Side-chain chemistry at the interface of a minibinder and a Rhodanobacter DUF2383 protein

The site addressed on the DUF2383 domain-containing protein from Rhodanobacter posed a mixed chemical problem. Its largely helical surface set tryptophan, methionine and other nonpolar residues among arginines, so a binder had to cover greasy side chains without stranding their charged neighbours. All structures and binding outcomes described here came from computational prediction, not measurement.

The target sequence was: MATSVIRTTCNQLIRRGIDLCRLYRHASLAVSEPGLRAVLDEDAQALAAMVVELQHEVALAGGEPRMHGSWRAALRCRMVDGVARTAARRDSAWIHALAQDESGLLRAFERAIAGLPEDSAKVLRRQLPRLRGIHLDMHSLAGPAHS

The 63-residue starting binder was: MKITLAELIEAFRDVGLRVIAHKEGDKWVFFVIDEDDDVSEVRVTPENGYVDPDDIEVEELEQ

Here is the predicted structure of the unmutated complex.
Amino acid sequence: MATSVIRTTCNQLIRRGIDLCRLYRHASLAVSEPGLRAVLDEDAQALAAMVVELQHEVALAGGEPRMHGSWRAALRCRMVDGVARTAARRDSAWIHALAQDESGLLRAFERAIAGLPEDSAKVLRRQLPRLRGIHLDMHSLAGPAHS
Amino acid sequence: MKITLAELIEAFRDVGLRVIAHKEGDKWVFFVIDEDDDVSEVRVTPENGYVDPDDIEVEELEQ
Repeated sequence: MATSVIRTTCNQLIRRGIDLCRLYRHASLAVSEPGLRAVLDEDAQALAAMVVELQHEVALAGGEPRMHGSWRAALRCRMVDGVARTAARRDSAWIHALAQDESGLLRAFERAIAGLPEDSAKVLRRQLPRLRGIHLDMHSLAGPAHS
Repeated sequence: MKITLAELIEAFRDVGLRVIAHKEGDKWVFFVIDEDDDVSEVRVTPENGYVDPDDIEVEELEQ
């Protein structure tokens, strides 16, 4: 029961991490401001590192790590492309979409941590600094920073 | 900004998904079938023919 739930939870978060990483990489190619591109590229690299670390933990626990994202990422990229194409401020449209999705993932990690035994929660908790850093980046780009 | 319902349908087709769509009152429901034959339900409530990408509801269905 516990090991199956932990592996399923980690793989769900891995899938969402892969999906979000894809969205960040797509956005970094779509935005025009060079400093913004650099921030988005850095955030994508942080998400990729998180995914690899979680995949490793699933494998160490004897599970099959999720290696691929989902159709949701492709659909999300296409929808935001549509919004950004007609937006007066294309970079802001991308920042808004990224802020929505990263906040959702951060909340999903927090919920998962609250619902797991200490040893399992520790695996996820180690990723919170990265996720919170990305959250701060998006908050700073969209408006005043919050600490 | 929002996209039209037609743009959402085109986005499903552009990403190559098998989709079954129907209208339930003021809502549109899409059953999305992936490569593993897993089914997800996507719900939208268009406003004047427009959909906010942030308001799309997705639920994975048990097999």

A script chose the swaps, and each mutant was built from and compared with the incumbent, the best design up to that point. Swapped residues always belonged to the binder, and their contact partners to the target.

The first mutant changed valine 15 to serine, at a loop position that rested against target Ala74. Relative to the starting design, this greatly weakened the predicted association. No reliable binding mode emerged, plausibly because a small hydroxyl-bearing side chain covered the nonpolar patch poorly.

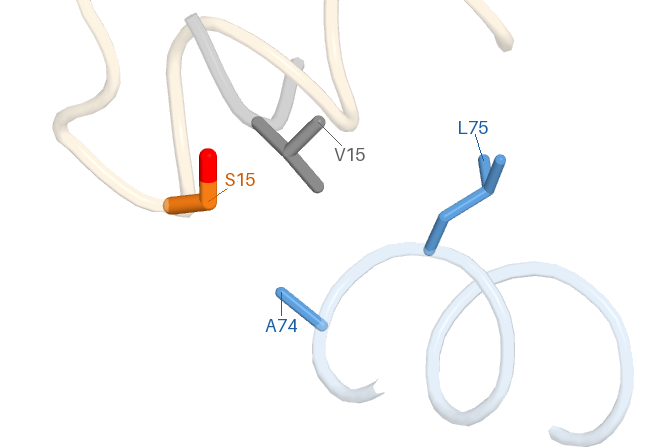
Valine 15 to serine near target Ala74 and Leu75, with the old side chain gray, the new one orange and target residues blue. Each close-up shows one of several predicted models, with close polar atoms joined by dashes; the text goes by what most predictions agree on, which may be fewer bonds.

The next swap was phenylalanine 12 to histidine, in the first helix, where the ring lay on target Leu75. The computed verdict was strongly destabilizing for binding, and the complex became uncertain. Histidine kept a ring, but its polar nitrogens were probably poor partners for leucine.

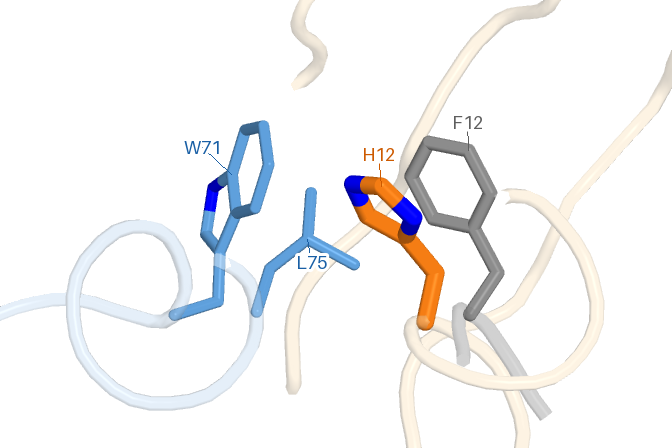
Phenylalanine 12 to histidine, overlaid on the earlier pose, with target Trp71 and Leu75.

Serine 40 to tryptophan enlarged a fourth-strand residue that touched target Trp71. With this swap, the target was predicted to be held about equally tightly. The new ring also met Trp71 but found no further partner, suggesting room for bulk without any reward for it. Ser40 stayed.

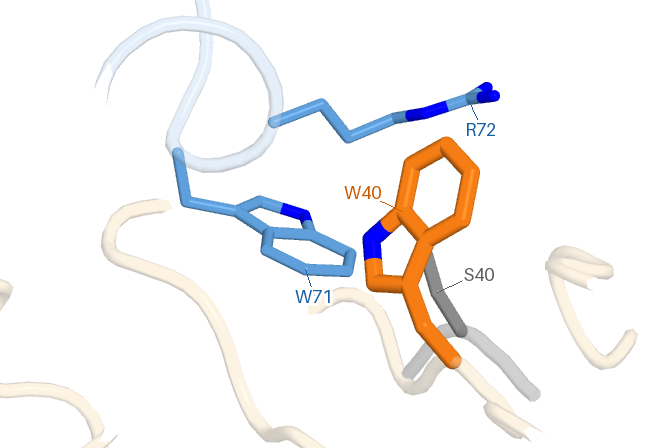
Serine 40 to tryptophan beside target Trp71 and Arg72.

One mutant combined valine 58 to glutamate with glutamate 60 to aspartate. In this loop, Val58 contacted target Trp71 and Arg72, and Glu60 formed a salt bridge with Arg72. The pair yielded a binder predicted to grip far less firmly, with no dependable placement. Either a charge beside the tryptophan or the shorter reach of aspartate could have been responsible.

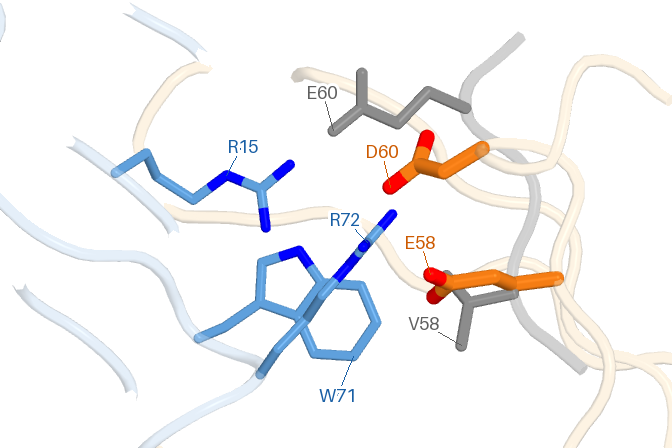
Valine 58 to glutamate and glutamate 60 to aspartate, overlaid on the earlier pose, with target Arg15, Trp71 and Arg72.

Glutamate 60 to phenylalanine altered the partner of target Arg72 alone. Compared with the incumbent, it sharply weakened the modelled association and left the docking unresolved. Aromatic rings can stack against arginine, but here that apparently could not replace the ion pair.

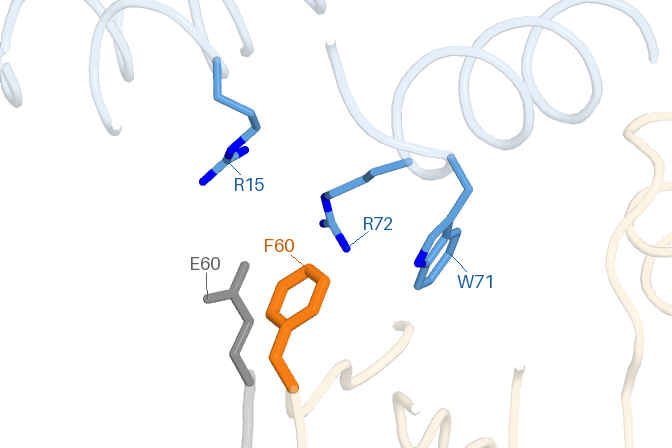
Glutamate 60 to phenylalanine near target Arg15, Trp71 and Arg72.

Aspartate 54 to isoleucine replaced a loop residue that formed a salt bridge with target Arg76, hydrogen-bonded to His96 and touched Gln100. The swap was predicted to be severely destabilizing for binding. No convincing complex formed, probably because a hydrocarbon could supply neither polar interaction.

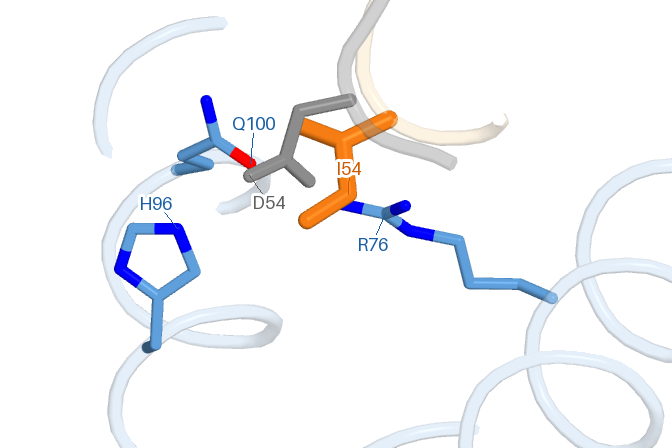
Aspartate 54 to isoleucine among target Arg76, His96 and Gln100.

Aspartate 14 to asparagine was then paired with aspartate 54 to arginine. Asp14, in the first helix, lay against target Arg78 and formed a salt bridge with it, as Asp54 did with Arg76. With both swaps, the target was expected to be held much more weakly, and the binder's position was indeterminate. Losing two acids and adding a cation likely opposed this arginine-rich surface, although the individual costs were not separated.

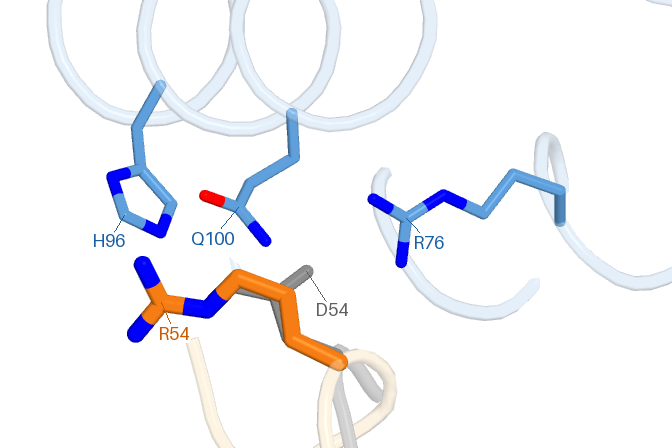
Aspartate 54 to arginine, overlaid on the earlier pose, with target Arg76, His96 and Gln100.

Another mutant carried lysine 2 to proline and leucine 17 to tyrosine. Lys2, in the first strand, only grazed target Val83, while Leu17, in a loop, leaned on Trp71. The resulting binder had a far looser predicted grip and no trustworthy orientation. Proline may have disturbed the strand, or tyrosine may have crowded the tryptophan.

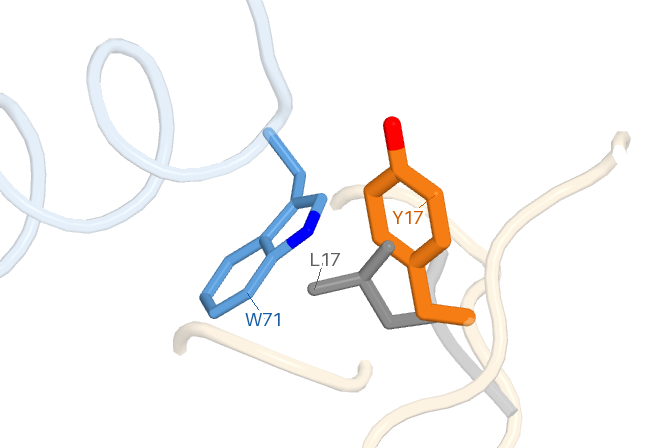
Leucine 17 to tyrosine, overlaid on the earlier pose, with target Trp71.

Leucine 8 to isoleucine rearranged a first-helix side chain that sat on target Met79. Against the incumbent, it greatly weakened the computed association, and no clear interface remained. The two residues are isomers, so shape was the likely cause: isoleucine branches nearer the backbone and suits helices less well.

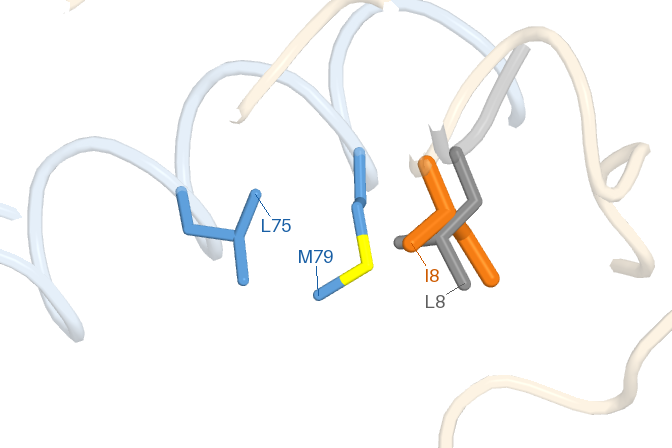
Leucine 8 to isoleucine beside target Leu75 and Met79.

Valine 58 to isoleucine added one carbon to the loop residue contacting target Trp71 and Arg72. The prediction classed it as stabilizing for binding, and the mutant became the incumbent. Ile58 kept the same partners, so the contacts did not explain the gain, though a closer local fit was possible.

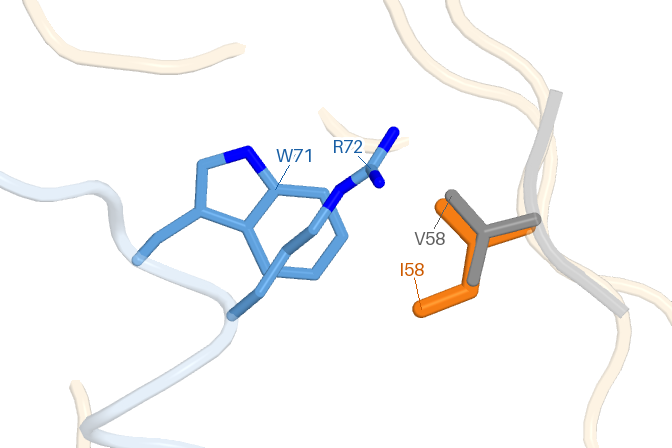
Valine 58 to isoleucine against target Trp71 and Arg72.

Aspartate 54 to glutamine placed a neutral amide at the position facing target Arg76, His96 and Gln100. On this swap, the modelled hold on the target became much weaker, and the binding mode was lost. Glutamine could still make hydrogen bonds, so this result, together with isoleucine and arginine, pointed to a need for the short, charged carboxylate.

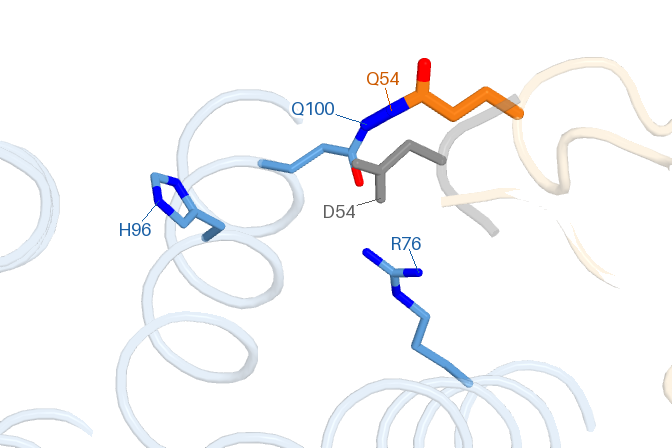
Aspartate 54 to glutamine among target Arg76, His96 and Gln100.

Valine 32 to isoleucine, at a third-strand contact with target Trp71, came with glutamate 60 to isoleucine, at the salt bridge to Arg72. Together they yielded a binder predicted to grip far less firmly, without a settled placement. Removing Glu60 might have sufficed, given the phenylalanine mutant, so the effect of Ile32 remained unknown.

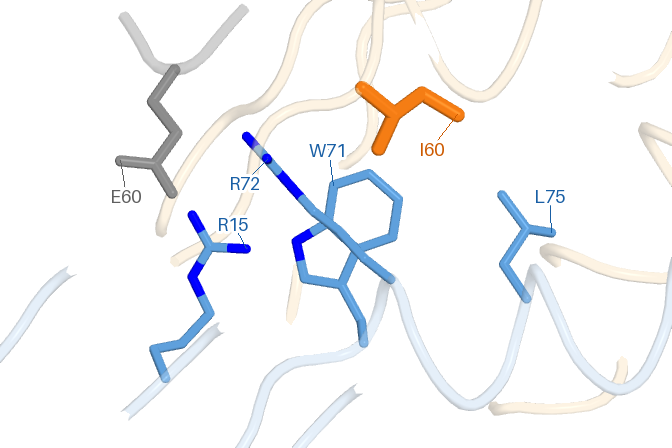
Glutamate 60 to isoleucine, overlaid on the earlier pose, with target Arg15, Trp71, Arg72 and Leu75.

Glutamate 7 to alanine truncated a first-helix residue that formed a salt bridge with target Arg85 in the incumbent. The swap greatly weakened the predicted association and left the complex ill defined. A methyl group presumably offered nothing in exchange for the lost contact.

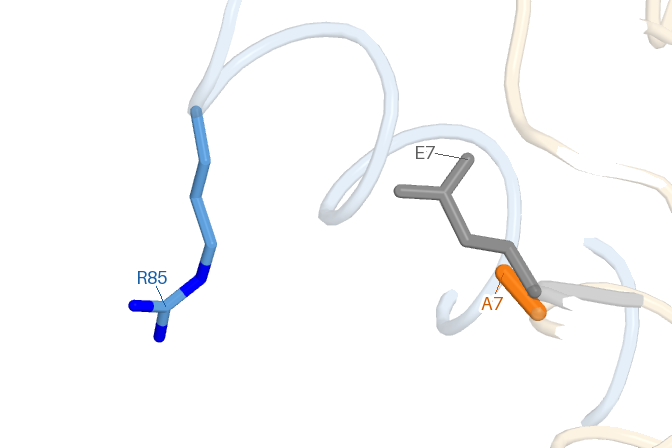
Glutamate 7 to alanine near target Arg85.

Glutamate 7 to tyrosine replaced the same partner of target Arg85 with an aromatic residue. The computed verdict was stabilizing for binding, and this mutant became the incumbent, retaining Ile58. Tyr7 lay on target Gly82 and hydrogen-bonded to the backbone of Arg78 and Gly82. Glycine, lacking a side chain, probably let the ring approach the helix closely. The position thus seemed to need a side chain that reached the target, whether charged or not.

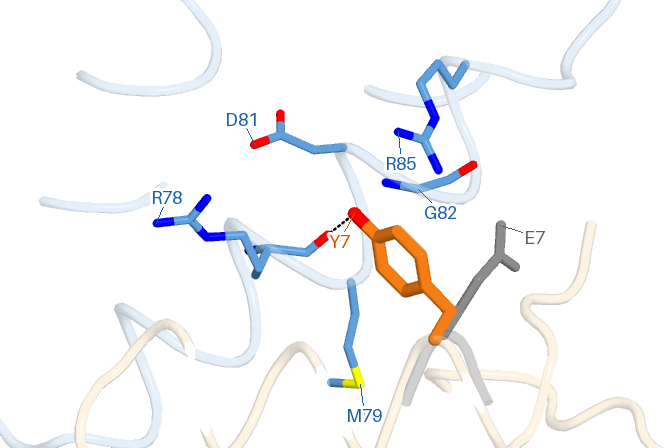
Glutamate 7 to tyrosine with target Arg78, Met79, Asp81, Gly82 and Arg85.

Leucine 17 to glutamate introduced a charge at a loop contact with target Trp71. With it, the target was predicted to be held much more weakly. Glu17 made no lasting contact, and binder Asp54 lost its salt bridge to Arg76. Binder Asp36 gained one to Arg66 and Val42 came against Trp71, but these evidently did not compensate. A carboxylate was probably ill suited to the tryptophan's surroundings.

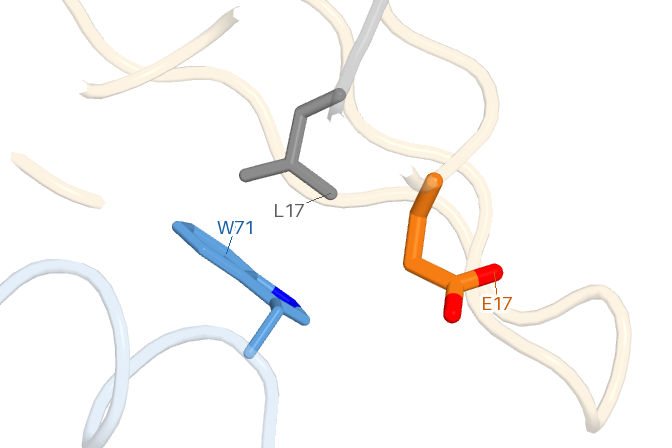
Leucine 17 to glutamate near target Trp71.

Glutamate 60 to alanine shortened the loop residue paired with target Arg72. This yielded a binder with a far less firm modelled grip than the incumbent. Ala60 scarcely reached Arg72. Because even a small replacement was costly, the losses at this position were more plausibly due to the missing long acid than to crowding.

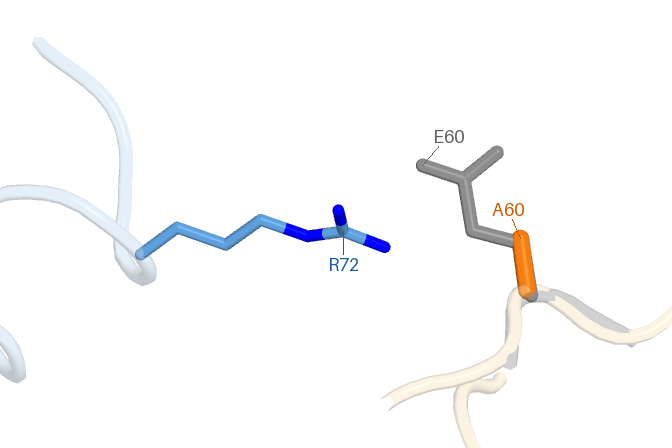
Glutamate 60 to alanine, with the old binder overlaid on the new pose, near target Arg72.

Lysine 2 to isoleucine changed a first-strand residue that only brushed target Val83 and Thr86. Relative to the incumbent, the predicted association was much weaker, and no credible arrangement was found. Such marginal contacts did not account for the loss, which raised the possibility that changing Lys2 had also harmed the earlier proline mutant.

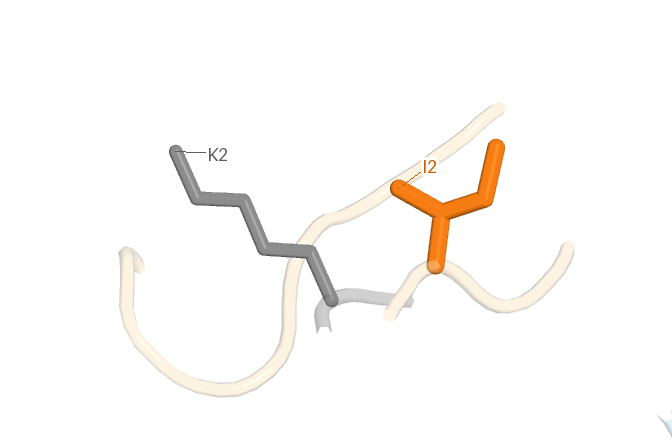
Lysine 2 to isoleucine, with no target residue close enough to be drawn.

Proline 53 to isoleucine altered a loop residue resting on target Met79 and Val83. The swap was computed to be stabilizing for binding and joined Tyr7 and Ile58 in the incumbent. Ile53 contacted Met79 and Val80 and made a backbone hydrogen bond to Arg76, as proline had in the starting design. Binder Met1 also gained a contact with target Ala97. A branched hydrocarbon on a freer backbone may have fitted this nonpolar patch better.

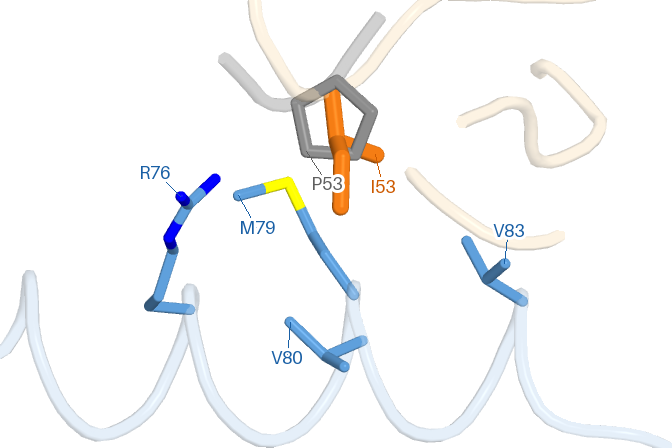
Proline 53 to isoleucine among target Arg76, Met79, Val80 and Val83.

Leucine 17 to alanine was combined with isoleucine 58 to serine. Both loop residues had touched target Trp71, and Ile58 also met Arg72. With the pair adopted, the target was predicted to be held more tightly, and the mutant became the incumbent. Ala17 kept only a glancing contact with Trp71, whereas Ser58 stayed against it and hydrogen-bonded to Arg72, as binder Ser40 now did too. Smaller side chains may have allowed these polar contacts, but neither swap could be credited alone.

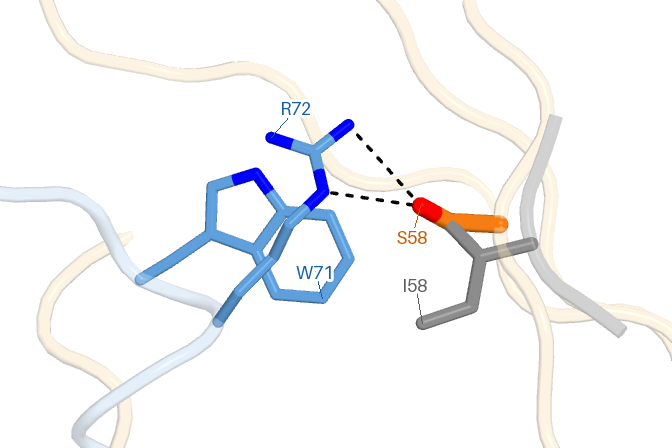
Isoleucine 58 to serine beside target Trp71 and Arg72.

That mutant was the best design overall, carrying Tyr7, Ala17, Ile53 and Ser58. Its predicted binding was far better than that of the starting design, and its interface was modelled with confidence.

The final sequence was: MKITLAYLIEAFRDVGARVIAHKEGDKWVFFVIDEDDDVSEVRVTPENGYVDIDDIESEELEQ

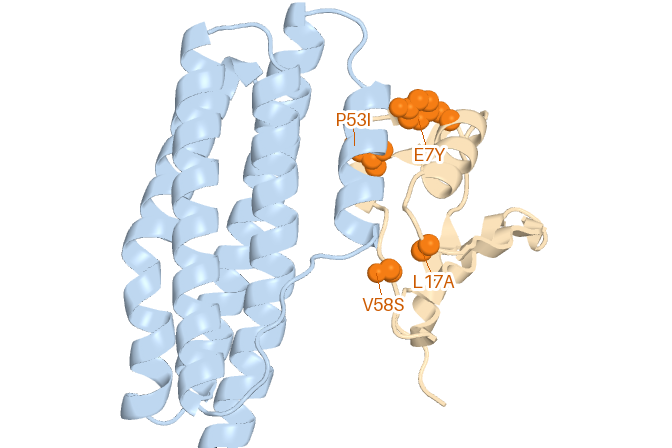
The final complex, with the target pale blue, the binder pale orange and side chains that differ from the start shown as orange spheres.

Taken together, the predictions favored nonpolar cover along the target's helical face. Binder Val15 and Phe12 covered target Ala74 and Leu75, while Ile3, Leu8, Ile53 and Ile56 gathered around Met79, and Met1 reached Val83 and Ala97. Tyrosine suited position 7, where it met the exposed backbone at Gly82. Target Trp71 was best accommodated by modest, uncharged side chains, including the valines at 15, 32 and 42, alanine at 17 together with serine at 58, and serine at 40. Those two serines also offered hydroxyls to Arg72.

Around this core, the predictions favored acids: binder Asp14 for target Arg78, Asp36 for Arg66, Asp54 for His96, and glutamate at 60. The Arg76 salt bridge of Asp54 and the Arg72 salt bridge of Glu60 were absent from the final model, and neither residue was retested there, but every earlier mutant replacing either had fared much worse. The predictions also disfavored polar residues at 12 and 15, a negative charge at 17, isoleucine at 8, alanine at 7 and, for reasons the contacts left open, replacement of Lys2.